# A minibinder at the surface of an Echinicola DUF6922 protein

The starting design is a 74-residue minibinder with three helices, set against a DUF6922 domain-containing protein from Echinicola.

Target sequence: MKPIKSNTTYPNLPQRLFWDFDFDKLDWDKSYRTVIERVIERGTKTEWTEMTRYYGKNLIKSTLKNEINYLPKYAIDLVEQNFGLKRTQLKCYKKTQSRHQHWL

Starting binder sequence: GSWTPRERRYARQIRAIVSEFAREHDVSYSQIEPDRYRAIVRRGLREAGVSEAEVAEIMAFRDRVEDEQEAANR

Here is the predicted structure of the unmutated complex.
Amino acid sequence: MKPIKSNTTYPNLPQRLFWDFDFDKLDWDKSYRTVIERVIERGTKTEWTEMTRYYGKNLIKSTLKNEINYLPKYAIDLVEQNFGLKRTQLKCYKKTQSRHQHWL
Amino acid sequence: GSWTPRERRYARQIRAIVSEFAREHDVSYSQIEPDRYRAIVRRGLREAGVSEAEVAEIMAFRDRVEDEQEAANR
Repeated sequence: MKPIKSNTTYPNLPQRLFWDFDFDKLDWDKSYRTVIERVIERGTKTEWTEMTRYYGKNLIKSTLKNEINYLPKYAIDLVEQNFGLKRTQLKCYKKTQSRHQHWL
Repeated sequence: GSWTPRERRYARQIRAIVSEFAREHDVSYSQIEPDRYRAIVRRGLREAGVSEAEVAEIMAFRDRVEDEQEAANR
């Protein structure tokens, strides 16, 4: 019989992604915006897979479109490559284009 | 990681400032532009009475950690 914790466990993500946060108090459900942004910006392929397992693609895409205010340019490229979104659909990209393009 | 005891203290000081800001504003730090986030940390250290020399050391530590994470990701 498989242990009950294997299919519903919190994300197995390293503290290094969240070094500037109180990791022991990180609420994986309430802090999904932070976790998604950090994994996209700084995560390995394995960590991207773990994020996707826990949150699901639909929540991740919705968060990227509507709630993430900042991603560096290389991370925007990765989002397009991995989630089938165009950068013009991303809140972070639209904010950058309306303010300061030299930061690209 | 392999931080020295001094670096662990710096990280704790940063986390305290970041935790207070998040609670006050009910926002994720990842949603703050990098320059603003950095400025919030520096201001918080000064408000906590940290000397300018040590503020500079803590901010340099922060910047090194951030640079290391970006390099590892690329």

The binder's Trp3, Ile14, Arg62, Val65 and Glu66 gather around the target's Trp19, while its Arg15 and Tyr37 meet the neighbouring Asp20. A central loop runs past the target's Phe21, Thr34, Glu37 and Asn69, and the binder's Glu66, Gln69 and Asn73 engage the target's Arg42.

All structures and binding outcomes here come from computation, not experiment. Each variant edits the baseline, meaning the best binder up to that point.

## Around the target's Trp19 and Phe21

The Val18→Gln change seems to help predicted binding. Valine, in helix 1, only grazes the target's Asp20 and Phe21, whereas the longer glutamine rests against the Phe21 ring. The binder's Ser30 also gains a hydrogen bond to the target's Thr34, so the benefit may not be purely local. Gln18 enters the baseline.

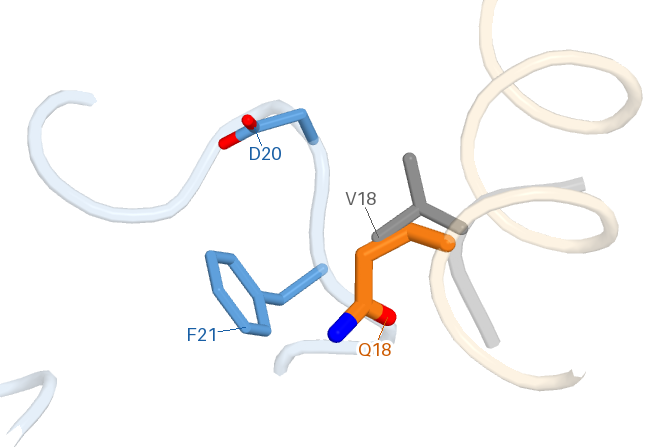
Val18→Gln beside the target's Asp20 and Phe21, with the old side chain gray, the new one orange and target residues blue. Dashes in these pictures mark polar contacts in a single prediction; a bond that most other predictions lack is treated as absent in the text.

Modelling Ile14→Ala, Glu66→Tyr and Gln69→Arg together places the variant far below the baseline. In helix 1, alanine gives up isoleucine's contact with the target's Trp19. In helix 3, tyrosine still touches Trp19 and bonds to the target's Asp20, but loses glutamate's hydrogen bond to Trp19 and salt bridge to the target's Arg42. The new arginine leans on Trp19 instead of bonding to the backbone of the target's Arg16. The whole pose shifts, and no single edit can be blamed.

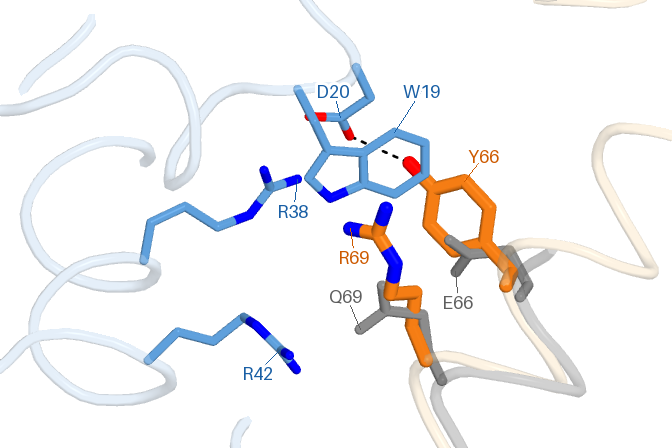
Gln69→Arg and Glu66→Tyr near the target's Trp19, Asp20, Arg38 and Arg42, with the old binder laid onto the new pose.

## The binder's central loop

All told, the Gln31→Asp variant is predicted to bind much more weakly. Glutamine lies against the target's Ile68 and bonds to the backbone of its Asn69; aspartate keeps a bond to Asn69 and forms a salt bridge with the target's Arg33. However, the binder's Ser28 and Ser30 both let go of the target's Thr34. The new charge pair may come at the expense of the rest of this loop's fit.

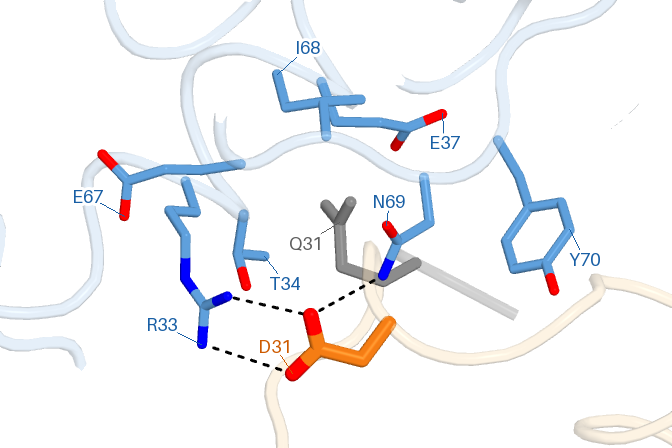
Gln31→Asp among the target's Arg33, Thr34, Ile68 and Asn69.

Think of Glu33→Trp as a large downgrade to predicted binding. The indole keeps glutamate's contact with the target's Tyr70 and also reaches its His102. Earlier in the loop, the binder's Ser28, Ser30 and Gln31 lose hydrogen bonds, although its Tyr29 backbone gains one to the target's Thr34. Accommodating so large a ring plausibly displaces the loop.

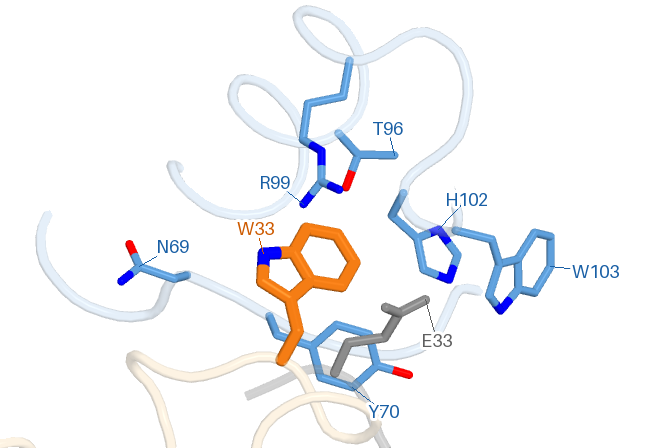
Glu33→Trp near the target's Asn69, Tyr70 and His102.

After Arg15→Asn, Ser28→Gln and Glu33→Tyr, the binder is expected to bind far more loosely. In helix 1, asparagine trades arginine's bonds to the target's Trp19 and Phe21 backbone for one to the Asp20 backbone. Glutamine leaves the target's Thr34 for its Lys30 and Arg33, and tyrosine touches the target's Tyr70 and Gln101. The binder's Tyr29 gains contacts while its Ser30 and Gln31 lose bonds, but the three edits' contributions cannot be separated.

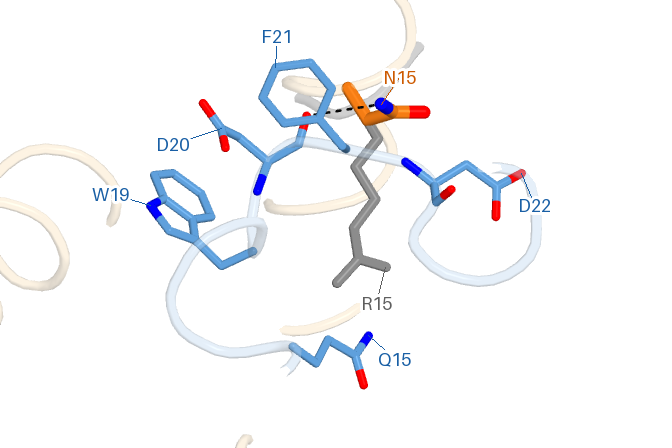
Arg15→Asn beside the target's Trp19, Asp20 and Phe21.

The Ser28→Leu change seems to hurt predicted binding badly. Serine's hydroxyl bonds to the target's Thr34, whereas leucine cannot make that bond and finds no lasting contact in its place. The binder's Ser30 and Gln31 lose their bonds too, suggesting that a branched hydrocarbon is a poor fit for this polar stretch.

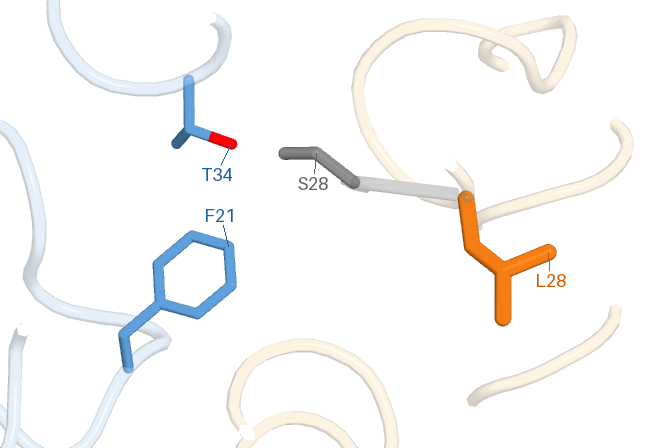
Ser28→Leu near the target's Phe21 and Thr34.

## Helix 3 and the adjoining loop

Evaluating Val65→Phe against the target puts it far below the baseline, with no dependable pose predicted. Valine sits in helix 3 directly against the target's Trp19. There are no reliable new contacts to read, but a phenyl ring may simply be too large for a space shared with the indole.

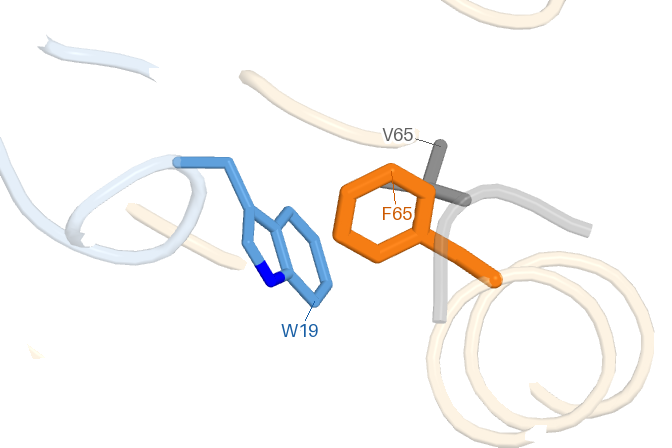
Val65→Phe beside the target's Trp19.

On balance, the Phe61→Val variant is predicted to bind much more weakly, and its placement is also uncertain. Phe61 lies one helical turn from Val65 and hardly meets the target's Trp19, so direct contact explains little. The ring may instead support the binder's own core, where valine would leave a cavity.

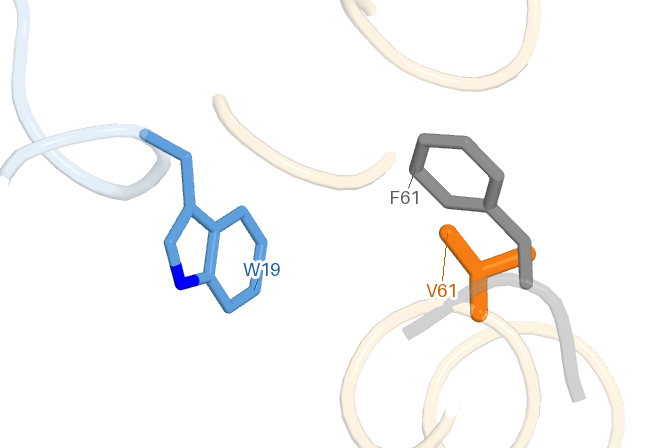
Phe61→Val near the target's Trp19.

Glu33→Ile amounts to a large downgrade in modelled binding. This loop position moves off the target's Tyr70 and onto its His102, and the binder's Ser30 and Gln31 again lose hydrogen bonds. Since tryptophan keeps the Tyr70 contact and also fares poorly, the likelier common cause is hydrophobic bulk in the loop.

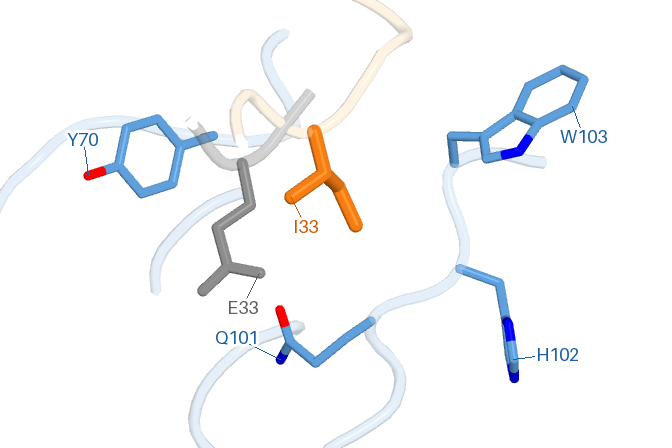
Glu33→Ile near the target's Tyr70, Gln101 and His102.

After Glu70→Arg, the binder is predicted to bind more tightly. Glutamate has no steady partner at this helix 3 position, while arginine forms a salt bridge with the target's Glu41, apparently outweighing the nearby positive charge of the target's Arg42. The binder's Tyr29 also settles against the target's Thr34 and Arg38. Ser30 and Gln31 of the binder lose hydrogen bonds here as well, so those losses alone cannot explain the earlier setbacks. Arg70 joins Gln18 in the baseline.

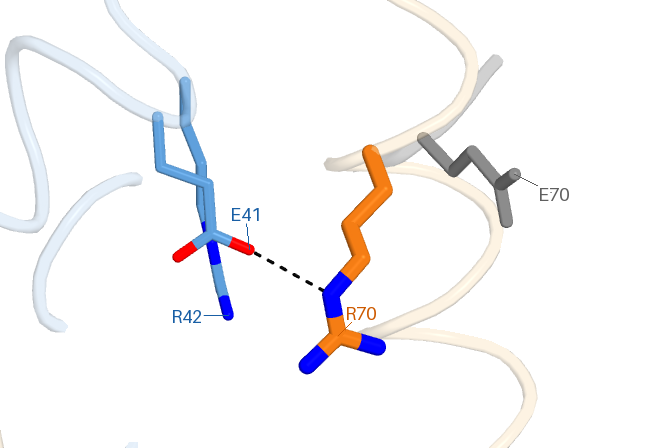
Glu70→Arg beside the target's Glu41 and Arg42.

## The margins of the target's aromatic patches

The Ala11→Ser change appears to hurt considerably in the prediction. Alanine's methyl, in helix 1, just brushes the target's Trp19, and serine makes no lasting contact. The binder's Tyr29 also withdraws from the target's Thr34 and Arg38. A hydroxyl may be unwelcome at this hydrophobic margin, though so small a local change hardly accounts for the size of the drop.

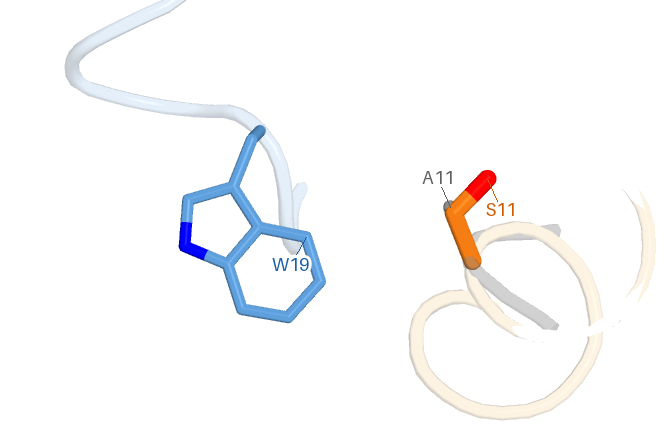
Ala11→Ser beside the target's Trp19.

Modelling Arg74→Ala leaves it about level with the baseline. The binder's terminal arginine only skims the target's Tyr74, and alanine has no stable contact, so little seems to be at stake. The baseline keeps arginine.

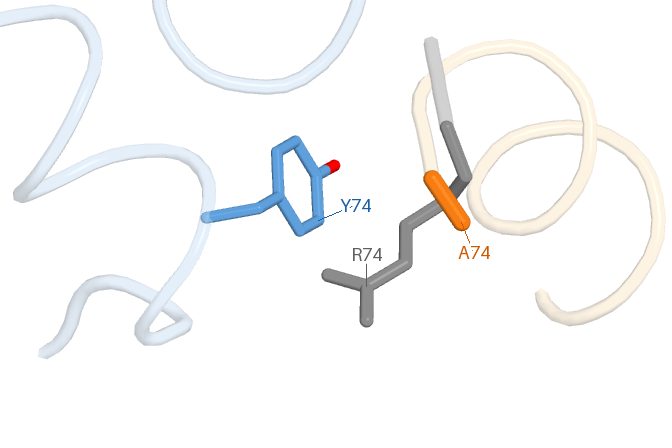
Arg74→Ala near the target's Tyr74.

All told, the Arg15→Pro variant has much weaker predicted binding. Proline still touches the target's Asp20 and Phe21, but loses arginine's packing and backbone hydrogen bond at the target's Trp19. The binder's Tyr37 also releases Asp20. Proline lacks the amide hydrogen that a helix needs, so distortion of helix 1 is a plausible cause.

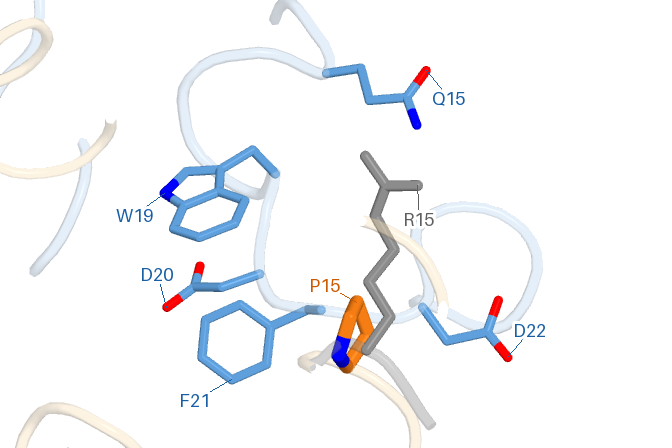
Arg15→Pro beside the target's Trp19, Asp20 and Phe21.

Think of Tyr37→His as a downgrade to predicted binding, though a milder one. Tyrosine extends from helix 2 to hydrogen-bond with the target's Asp20, which the shorter histidine probably cannot reach. The binder's Gln18 takes up bonds to Asp20 but leaves the target's Phe21, and evidently does not make up the difference.

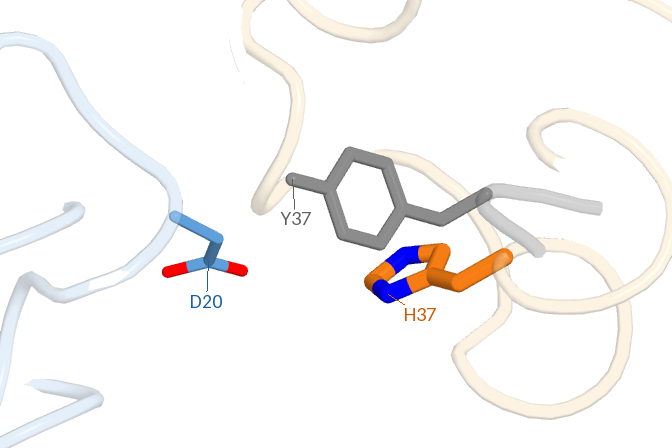
Tyr37→His near the target's Asp20.

After Arg15→Ser, Ser28→Asp and Glu33→Gly, the binder is expected to bind much as before. Serine retains contact with the target's Asp20 and Phe21 but not its Trp19. Aspartate turns a simple contact with the target's Arg33 into a salt bridge, while glycine scarcely meets the target's Tyr70. Gains may be masking losses, but Arg15 and Glu33 are replaceable in this combination. None of the edits is kept.

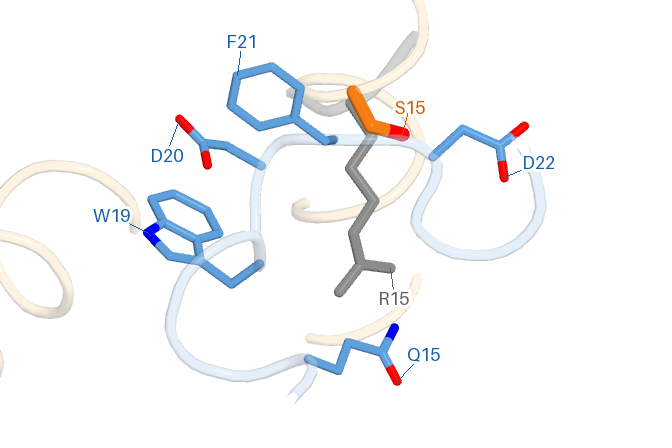
Arg15→Ser beside the target's Trp19, Asp20 and Phe21.

The Gln18→Val reversal seems to do little to predicted binding. In the present baseline, either side chain rests on the target's Phe21, which valine only grazed at the outset. Glutamine's earlier advantage therefore appears to depend on its surroundings. Gln18 stays.

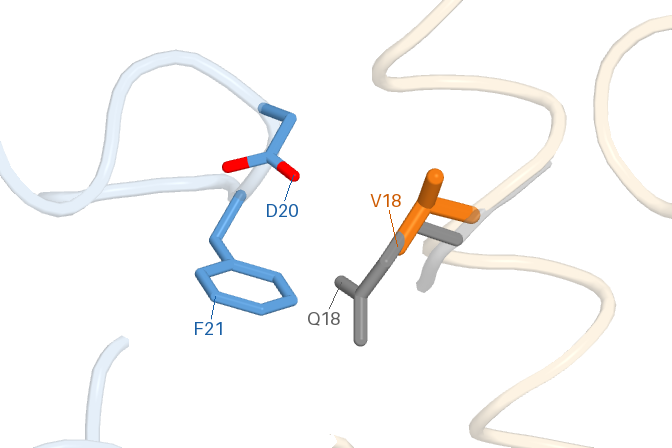
Gln18→Val beside the target's Asp20 and Phe21.

## The loop facing the target's Arg33 and Thr34

Modelling Ser28→Asp, Gln31→Asp and Asn73→Gly together places the variant above the baseline. Asp28 keeps serine's contact with the target's Arg33 and adds a hydrogen bond to its Thr34. Asp31, like the glutamine before it, bonds to the target's Asn69, and adds a salt bridge to Arg33. Near the binder's C-terminus, glycine gives up asparagine's bonds to the backbone of the target's Glu41 and Arg42.

Gln31→Asp alone fared very poorly on an earlier baseline, where the loop lost bonds to Thr34. Asp28 may now supply that attachment, although Arg70 and Gly73 also differ and no edit can take sole credit. All three are carried forward.

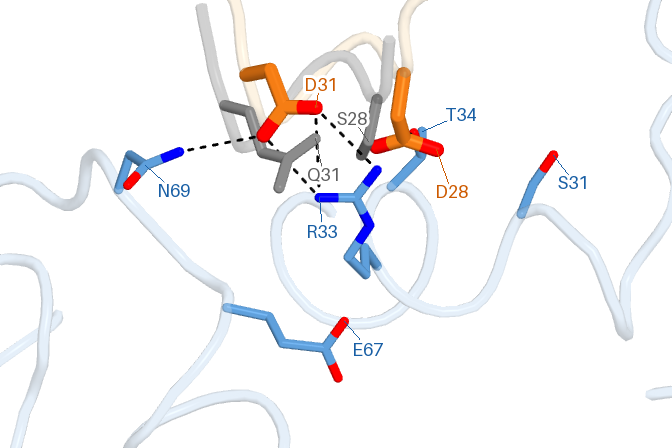
Gln31→Asp and Ser28→Asp near the target's Arg33, Thr34 and Asn69.

Taken together, Ile14→Met, Asp28→Leu and Glu33→Ala are predicted to weaken binding sharply, leaving no trustworthy pose. The edits replace binder residues that touch the target's Trp19, its Arg33 and Thr34, and its Tyr70, respectively. Leucine at position 28 is a reasonable suspect given its earlier result, but the other two may contribute.

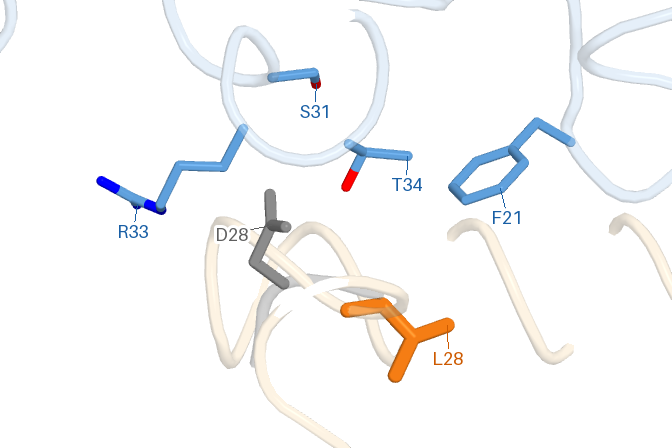
Asp28→Leu near the target's Phe21, Ser31, Arg33 and Thr34.

Ile32→Leu counts as a large downgrade to computed binding. Isoleucine makes only glancing contact with the target's Tyr70, and leucine makes none that persists. Farther away, the binder's Tyr37 loses its bond to the target's Asp20, and its Gln18 moves from the target's Phe21 to Asp20. Because the two side chains are isomers, the branching may matter for how the loop packs within the binder.

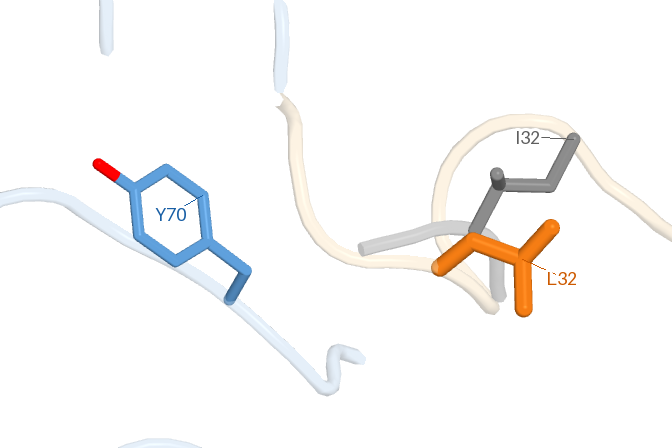
Ile32→Leu near the target's Tyr70.

## The resulting interface

The best design carries Val18→Gln, Ser28→Asp, Gln31→Asp, Glu70→Arg and Asn73→Gly. It is predicted to bind far better than the starting design, with a confidently modelled interface.

Final binder sequence: GSWTPRERRYARQIRAIQSEFAREHDVDYSDIEPDRYRAIVRRGLREAGVSEAEVAEIMAFRDRVEDEQRAAGR

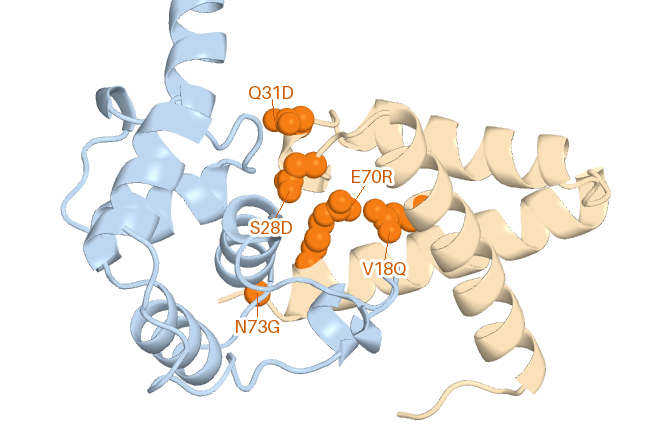
The whole final complex, with the target pale blue, the binder pale orange and side chains that differ from the start as orange spheres.

The predictions favor a close, largely nonpolar enclosure for the target's Trp19, formed by the binder's Trp3, Ala11, Ile14, Arg62 and Val65, with Phe61 probably supporting it. The binder's Glu66 bonds to that indole and pairs with the target's Arg42, which its Gln69 also engages, though these two binder residues are never edited singly. The target's Asp20 appears to want a long hydrogen-bond donor such as the binder's Tyr37, while its Phe21 accepts either glutamine or valine at binder position 18.

Around this centre, the predictions favor complementary charge and polarity: arginine at binder position 70 for the target's Glu41, and aspartates at 28 and 31, taken together, for its Arg33, Thr34 and Asn69. The binder's terminal side chain seems to matter little.

They disfavor serine at binder position 11, proline at 15, a smaller side chain at 61, a larger one at 65, bulky hydrophobic residues at 28 or 33, and even leucine for isoleucine at 32. A new salt bridge is no guarantee of better predicted binding, since its value appears to depend on how the neighbouring residues sit.